# Mutating a nanobody against a PTS EIIA type-1 domain-containing protein

The target is a PTS EIIA type-1 domain-containing protein.

Target sequence: MFGFGKKKEKVVSVADGELIPITKVNDDVFSEKMMGDGFAVIPADNKVYSPVSGTVSTVFPTGHAIGITTDKGLEVLVHMGLDTVELNGEPFVGKVKQGQKIDKGDLLSFMDIDSVKDSGRDSVIVIVYTNMDVTREVPEISDQSTTHGDEVGEIHYN

Starting nanobody, numbered sequentially rather than by an antibody scheme: QVQLVESGGGLVQAGGSLRLSCAASGSLSDFWGVGWYRQAPGKQRDFLAVILRSGSKNYADSVKGRFTISRDNAKNTAYLQMNSLKVEDTAVYYCAALDAESLKIKYWGQGTQVTVSS

This is the structural model for those sequences.
Amino acid sequence: MFGFGKKKEKVVSVADGELIPITKVNDDVFSEKMMGDGFAVIPADNKVYSPVSGTVSTVFPTGHAIGITTDKGLEVLVHMGLDTVELNGEPFVGKVKQGQKIDKGDLLSFMDIDSVKDSGRDSVIVIVYTNMDVTREVPEISDQSTTHGDEVGEIHYN
Amino acid sequence: QVQLVESGGGLVQAGGSLRLSCAASGSLSDFWGVGWYRQAPGKQRDFLAVILRSGSKNYADSVKGRFTISRDNAKNTAYLQMNSLKVEDTAVYYCAALDAESLKIKYWGQGTQVTVSS
């Protein structure tokens, strides 16, 4: 079975909580799909996991977002909370570094969701496919409970 | 501190084409992305297109297939090619730059008027 399967990429949930469509995120940059299509998870705890296997391409200086590039070339952004860059890294303890190879379901970071909420900010985790040009089809998302590592769906490549 | 200057607007007949330019006074590679918005009288500002620093492009459904965003990093300029223009495309068109850390719009241009006549 070696070498087949370039046409698909499985994507998994990043946290325990509530899976929602990206269009329900209360931030127009994400909900209008300006950054690309994706999904979101309203987290129930502090652990944030990778939605895909690949290589960590970017760790933002404040730790609020992490970029991952899959071997098939999908670029995925994991953005933890809304406006959380303004918290100067305080809620985050990163567990990965740029250039690190990771598997889907691996731990990416801790986010202190109580601290984020206490600051008056939304703790929703947003997953964005930032190079939609390589995709033919992305998962359709309905509101549902989710556990980290649950299959969200498949990306179909061109 | 960075200035964005739009150009290329004007009057065009329906079905025609225009190419807008957005010249930045600084390096475009310092931003997460550069995009285009428009605002018609009495309406909210609408997202149209963005080109991210990775080269990836995203479009609003209303312009997909008709508008094409591009950039030239050596000239610090982004472009919006607008084809098959409709009267509904009449608006002021704004260039915008996304901050590399916050991913929010940090700079706006002053805007350029596009008027599409039937």
């Amino acid at each position: 079975m070696f070498g087949f399967g370039k046409k698909k990429e499985k994507v998994v949930s990043v946290a325990d909580g509530e899976l929602i469509p990206i269009t329900k995120v209360n931030d127009d940059v994400f909900s209008e799909k300006m950054m690309g299509d994706g999904f979101a998870v309203i987290p129930a705890d502090n652990k944030v996991y990778s939605p895909v296997s690949g290589t960590v391409s970017t760790v933002f200086p404040t730790g609020h977002a992490i970029g991952i590039t899959t071997d098939k070339g999908l670029e995925v952004l994991v953005h933890m909370g809304l406006d959380t860059v303004e918290l100067n890294g305080e809620p985050f303890v990163g567990k990965v570094k740029q250039g690190q190879k990771i598997d889907k379901g691996d731990l990416l970071s801790f986010m202190d969701i109580d601290s984020v909420k206490d600051s008056g900010r939304d703790s929703v985790i947003v997953i964005v496919y930032t190079n939609m040009d390589v995709t033919r089809e992305v998962p359709e998302i309905s509101d549902q409970s989710t556990t980290h590592g649950d299959e969200v769906g498949e990306i179909h490549y061109n | 501190q960075v200035q964005l200057v739009e150009s290329g607007g004007g009057l065009v007949q329906a079905g025609g084409s225009l190419r807008l330019s957005c010249a930045a006074s600084g390096s475009l590679s310092d931003f997460w992305g550069v995009g285009w918005y428009r605002q018609a009288p009495g309406k909210q500002r609408d997202f149209l297109a963005v080109i991210l620093r990775s080269g990836s492009k995203n479009y609003a459904d209303s312009v997909k297939g008709r508008f094409t965003i591009s950039r030239d990093n050596a000239k610090n300029t982004a472009y919006l090619q607008m084809n098959s223009l409709k009267v509904e495309d009449t608006a002021v068109y704004y260039c915008a730059a996304l901050d590399a850390e916050s991913l929010k719009i940090k700079y706006w241009g002053q805007g350029t008027q596009v008027t599409v006549s039937s």

All structures and binding effects described here come from computation, not from measurement.

## Step 1: p.Asn58Gly

The mutation removes the side chain of the binder's Asn58, in CDR2, which rests against target Met34 and hydrogen-bonds to the backbone of Met34 and Met35. On this prediction, p.Asn58Gly would make binding weaker, so the starting design remains the incumbent.

Gly58 makes no lasting contact. Elsewhere, binder Leu103 reaches target Met35, while binder Ser54 loses its hydrogen bond to target Glu75. The likely cost is the missing amide, which holds the target's main chain.

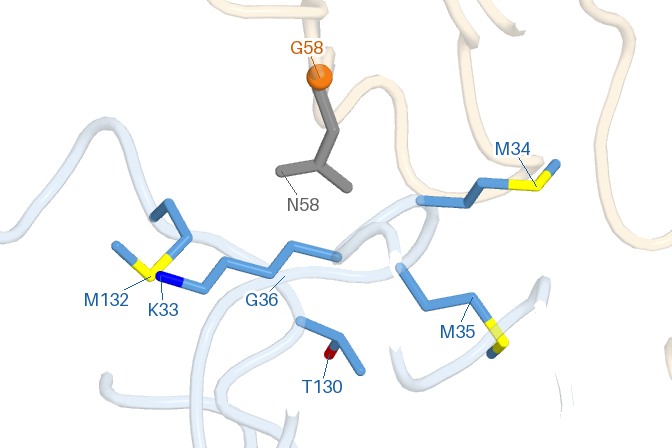
The p.Asn58Gly site, with the old side chain in gray, the new residue in orange and target residues, including Met34 and Met35, in blue. Only one of the repeated predictions is pictured each time, with dashes for its possible hydrogen bonds; the description keeps to bonds found in a majority of the models.

## Step 2: p.Glu101Leu

Binder Glu101, in CDR3, hydrogen-bonds through its backbone to target His64. For binding to the target, p.Glu101Leu is predicted to be neutral, and it is not kept.

Leu101 preserves that bond, which needs no particular side chain, and adds a contact with target Pro61 that seems to be worth little.

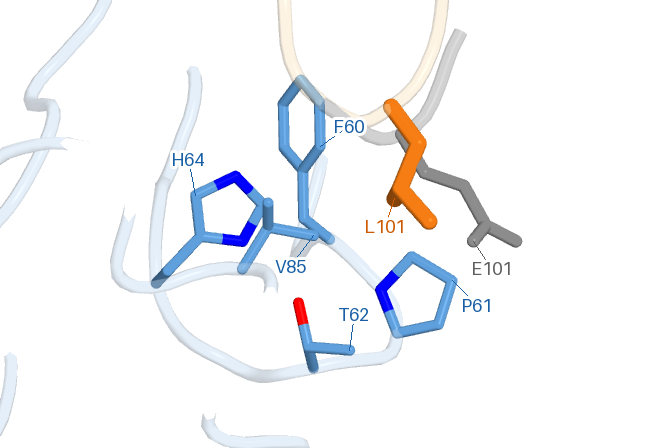
The p.Glu101Leu site, with target Pro61, His64 and Val85.

## Step 3: p.Leu52Glu and p.Ser54Arg

In the binder's CDR2, Leu52 lies against target Thr130 and Ser54 hydrogen-bonds to target Glu75. With both mutations, the binder is modelled to bind about as strongly as the incumbent, which stays.

Glu52 sits near the like charge of target Glu75, and Arg54 only grazes target Ser57. Binder Ser56 and Asn58 lose their bonds to the target backbone at Thr130 and Met34, respectively. Meanwhile, binder Trp32 shifts from target Phe60 to Thr130, and binder Leu103 gains target Met35. The contacts do not explain why the polar losses cost so little.

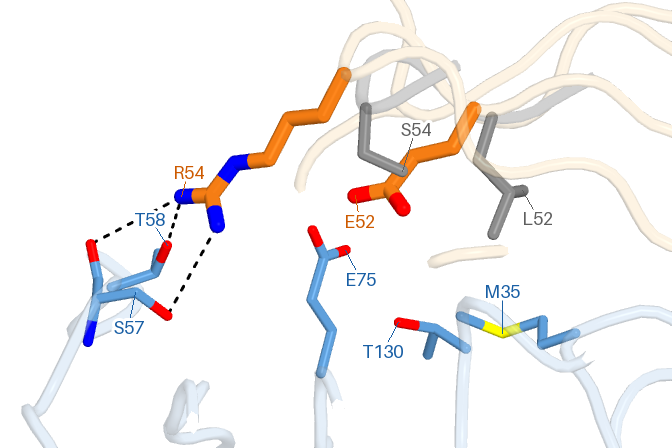
The p.Leu52Glu and p.Ser54Arg sites, with target Ser57, Glu75 and Thr130.

## Step 4: p.Leu98Val

Leu98, in CDR3, is one of the binder's hydrophobic side chains around target Met34. With p.Leu98Val introduced, predicted affinity holds steady, and the incumbent keeps leucine.

Valine still reaches Met34, which suggests that a shorter aliphatic side chain can do the same job.

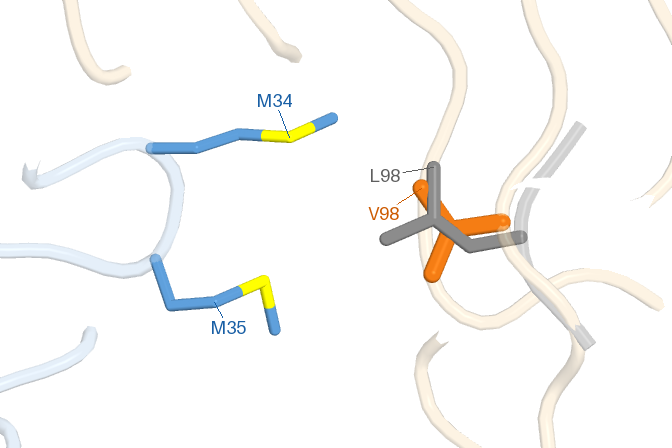
The p.Leu98Val site, with target Met34 and Met35.

## Step 5: p.Ser102Trp

Binder Ser102, in CDR3, only brushes target Val85. The computed verdict on p.Ser102Trp is neutral, and the incumbent stands.

The indole lies against target Val85 and Glu86. Binder Leu98 picks up target Val29 and binder Leu103 picks up target His79, but the bond from binder Ser54 to target Glu75 goes. These changes may cancel, or the added surface may simply matter little.

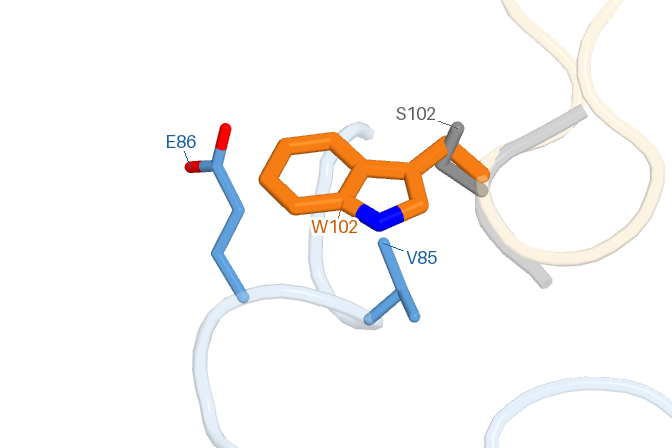
The p.Ser102Trp site, with target Val85 and Glu86.

## Step 6: p.Ser56Ala and p.Glu101Arg

Ser56, in CDR2, bonds to the backbone of target Thr130 and touches Asn131, while Glu101, in CDR3, has its backbone bond to target His64. On this prediction, the pair would make binding no different, and neither is carried forward.

Ala56 retains the Asn131 contact, and binder Asn58 now bonds to Thr130, perhaps covering for the lost hydroxyl. Arg101 trades the His64 bond for contact with target Val85, and binder Ser54 lets go of target Glu75. Position 101 appears to have no strict need for a negative charge.

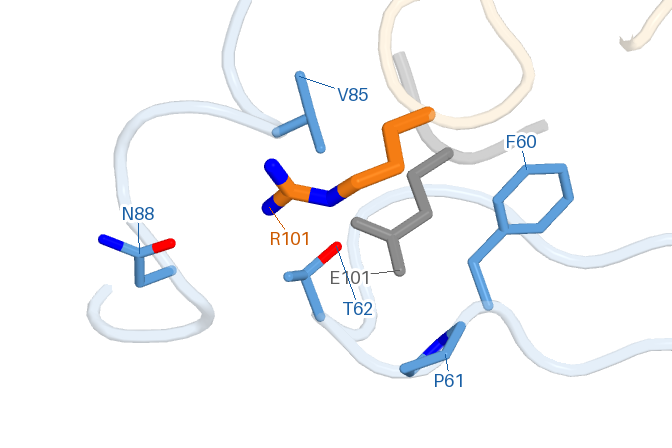
The p.Glu101Arg site, with target Pro61, Thr62 and Val85.

## Step 7: p.Trp32Tyr

Binder Trp32, in CDR1, leans on target Met35 and Phe60. For binding, p.Trp32Tyr is expected to be neutral, so the incumbent is unchanged.

The smaller ring keeps Met35 and gives up Phe60, which suggests that reaching Phe60 from here is dispensable.

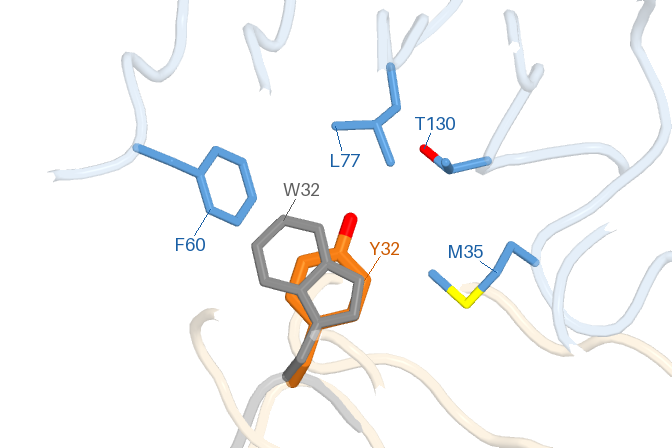
The p.Trp32Tyr site, with target Met35 and Phe60.

## Step 8: p.Ala100Ser

Binder Ala100, in CDR3, makes only glancing contact with target Phe60. The p.Ala100Ser binder is predicted to bind as well as the incumbent and does not replace it.

Serine is equally marginal, and its hydroxyl apparently finds no partner on the target.

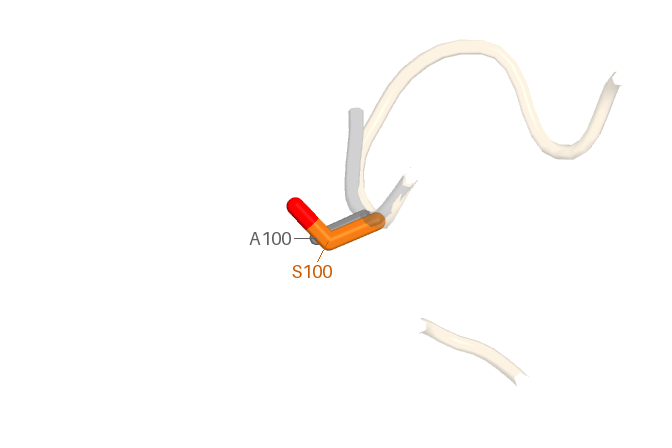
The p.Ala100Ser site, with no target residue close enough to draw.

## Step 9: p.Ile105Leu

Binder Ile105, in CDR3, has no persistent contact with the target. With p.Ile105Leu introduced, predicted affinity rises, and this design becomes the incumbent.

Leu105 settles against target Val29 and Met34, and binder Leu98 now reaches Val29 too. Because the side chains are isomers, shape is the likely explanation. Moving the branch one carbon outward seems to let the residue join the hydrophobic cluster around Met34.

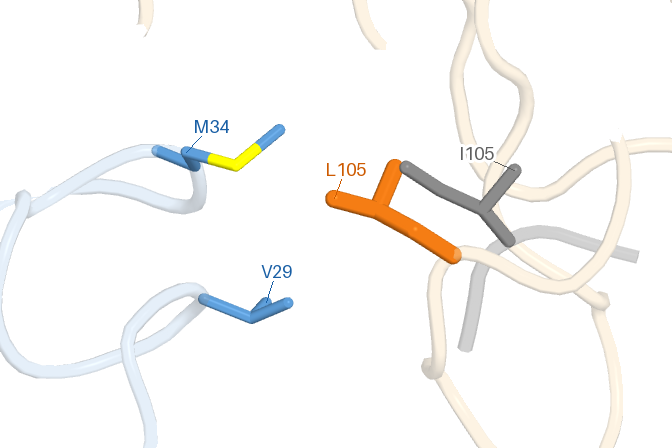
The p.Ile105Leu site, with target Val29 and Met34.

## Step 10: p.Leu103Tyr

In the incumbent, Leu103 of CDR3 touches target Met35 and Phe60. The computed verdict on p.Leu103Tyr is a loss, and leucine stays.

Tyr103 keeps those contacts and adds target Leu77 and His79, so the contacts alone do not explain the result. The rigid ring may crowd the site, or its hydroxyl may be buried without a partner.

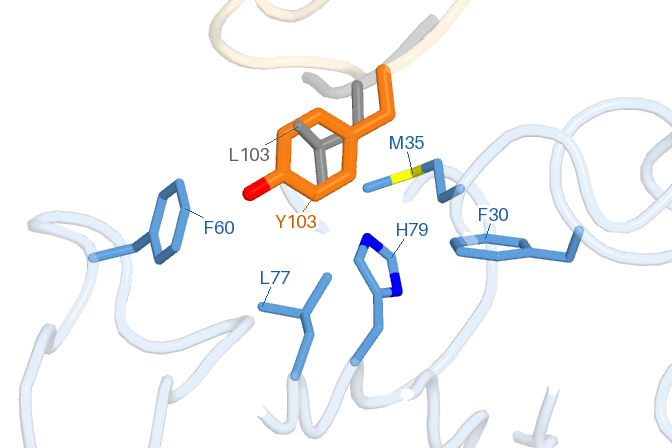
The p.Leu103Tyr site, with target Met35, Phe60, Leu77 and His79.

## Step 11: p.Leu52Val and p.Asn58Asp

In the incumbent's CDR2, Leu52 contacts target Met35, while Asn58 touches target Met34 and bonds to its backbone. On this prediction, the two mutations would make binding far weaker, and both are dropped.

The complex cannot be modelled reliably, so there are no new contacts to read. Aspartate has asparagine's shape but is charged and cannot donate a hydrogen bond to a backbone carbonyl. That is a plausible cause, although the shorter Val52 could also contribute.

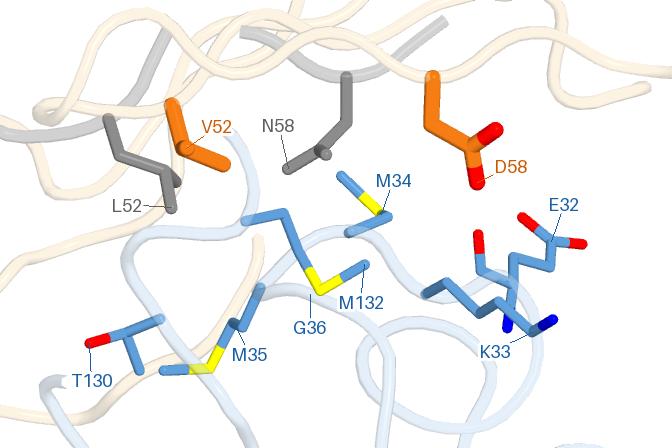
The p.Leu52Val and p.Asn58Asp sites, with target Met34, Met35 and Thr130.

## Step 12: p.Trp32Arg and p.Lys57Thr

Trp32, in CDR1, contacts target Met35 and Phe60, whereas Lys57, in CDR2, has no stable target partner. For binding to the target, the pair is predicted to be beneficial, and both join Leu105 in the new incumbent.

Arg32 still lies against Met35, presumably through its aliphatic stem, but neither it nor binder Leu103 now engages Phe60. Thr57 makes no lasting contact either. Nothing in these contacts explains the gain, and neither mutation can be credited alone.

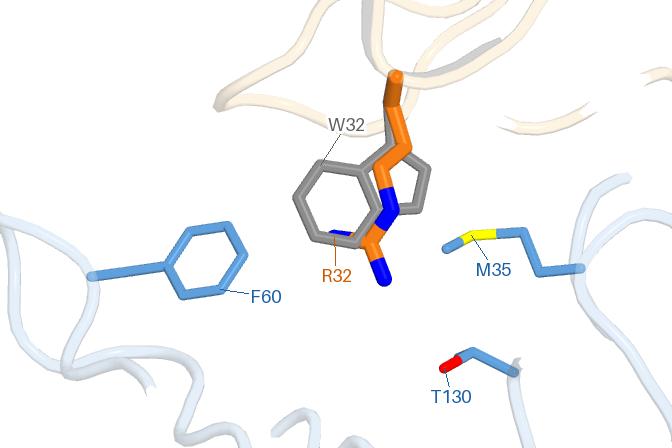
The p.Trp32Arg site, with target Met35, Phe60 and Thr130.

## Step 13: p.Asn58Phe

An aromatic ring replaces the amide of binder Asn58, which still touches target Met34 and bonds to its backbone. This binder is modelled to bind far more weakly than the incumbent and is set aside.

Phe58 meets target Met35, Gly36 and Met132, and binder Leu103 regains target Phe60, but the backbone bond is gone. Hydrophobic contact seems a poor substitute for it.

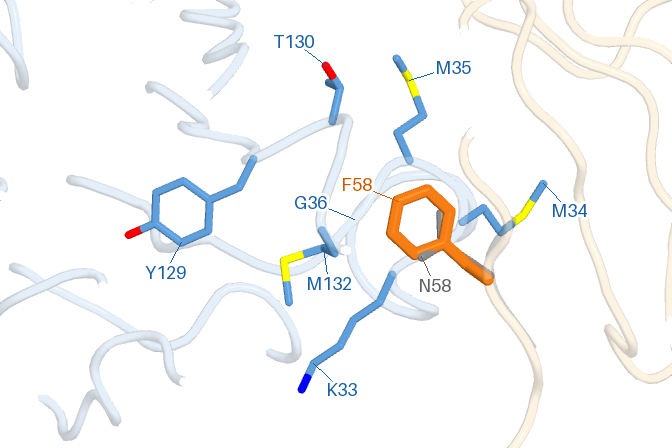
The p.Asn58Phe site, with target Met34, Met35, Gly36 and Met132.

## Step 14: p.Arg32Val and p.Asn58Ile

Binder Arg32 rests on target Met35, and binder Asn58 holds the backbone of target Met34. With β-branched residues introduced at both positions, predicted affinity falls sharply, and the incumbent stands.

Val32 hardly reaches Met35, and Ile58 only skims the target loop from Lys33 to Gly36. Binder Leu98 loses target Met34 and binder Glu101 loses target Val85, although binder Leu103 gains target Phe60 and His79. The mutations cannot be separated, but the result fits the other losses seen when Asn58 is replaced.

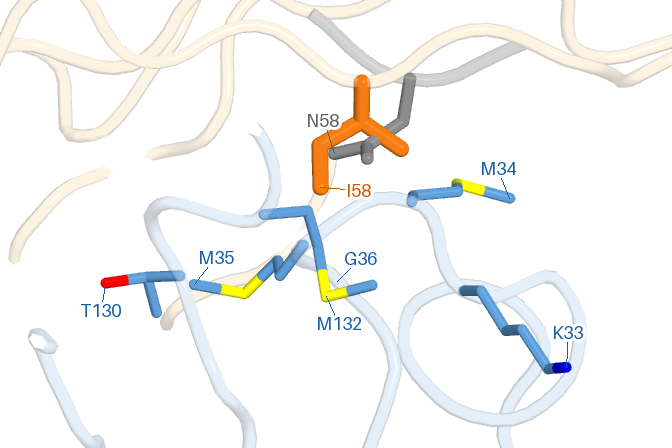
The p.Asn58Ile site, with target Lys33, Met34, Met35 and Gly36.

## Step 15: p.Ser54Asn

In the incumbent, Ser54 of CDR2 is only just within reach of target Glu75 and Thr130. The computed verdict on p.Ser54Asn is a gain, and the mutation is kept.

Asn54 hydrogen-bonds to Glu75 and to the backbone of Thr130. Its longer side chain probably spans a gap that serine bridges poorly.

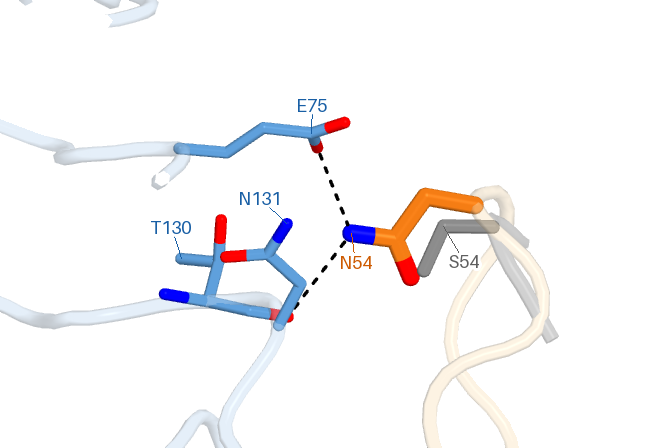
The p.Ser54Asn site, with target Glu75, Thr130 and Asn131.

## The design with p.Trp32Arg, p.Ser54Asn, p.Lys57Thr and p.Ile105Leu

The best design carries these four mutations. It is predicted to bind far more strongly than the starting nanobody, and its interface is modelled with confidence.

Final sequence: QVQLVESGGGLVQAGGSLRLSCAASGSLSDFRGVGWYRQAPGKQRDFLAVILRNGSTNYADSVKGRFTISRDNAKNTAYLQMNSLKVEDTAVYYCAALDAESLKLKYWGQGTQVTVSS

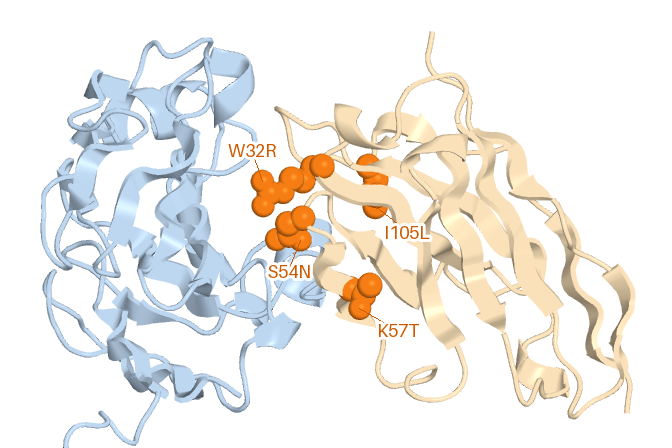
The whole final complex, with the target in pale blue, the binder in pale orange and the side chains that differ from the start as orange spheres.

## What this target wants from a binder

The predictions favor a hydrophobic enclosure for target Met34, built from binder Tyr37 and Phe47 in the framework, Val50 in CDR2, and Leu98 and Leu105 in CDR3. Those leucines also cover target Val29. Position 98 tolerates valine, while position 105 prefers leucine to isoleucine. Binder Arg32, Leu52 and Leu103 surround the neighboring target Met35, which either a long or an aromatic side chain can reach from position 32.

In CDR2, the predictions favor amides that bond to the target's main chain: Asn58 to Met34, and Asn54 to Thr130, with a further bond to target Glu75. Binder Ser56 bonds to target Asp133, and the backbone of binder Glu101 to target His64. Binder Lys104 forms salt bridges with target Asp27 and Asp83, so a positive charge looks suitable there, although no step tests it.

The main thing to avoid is replacing binder Asn58, since every design without it is predicted to bind more weakly, usually by a large margin. Tyrosine at binder position 103 is also disfavored, and the substitutions tried at 100 to 102 bring no predicted benefit, even when they touch more of the target.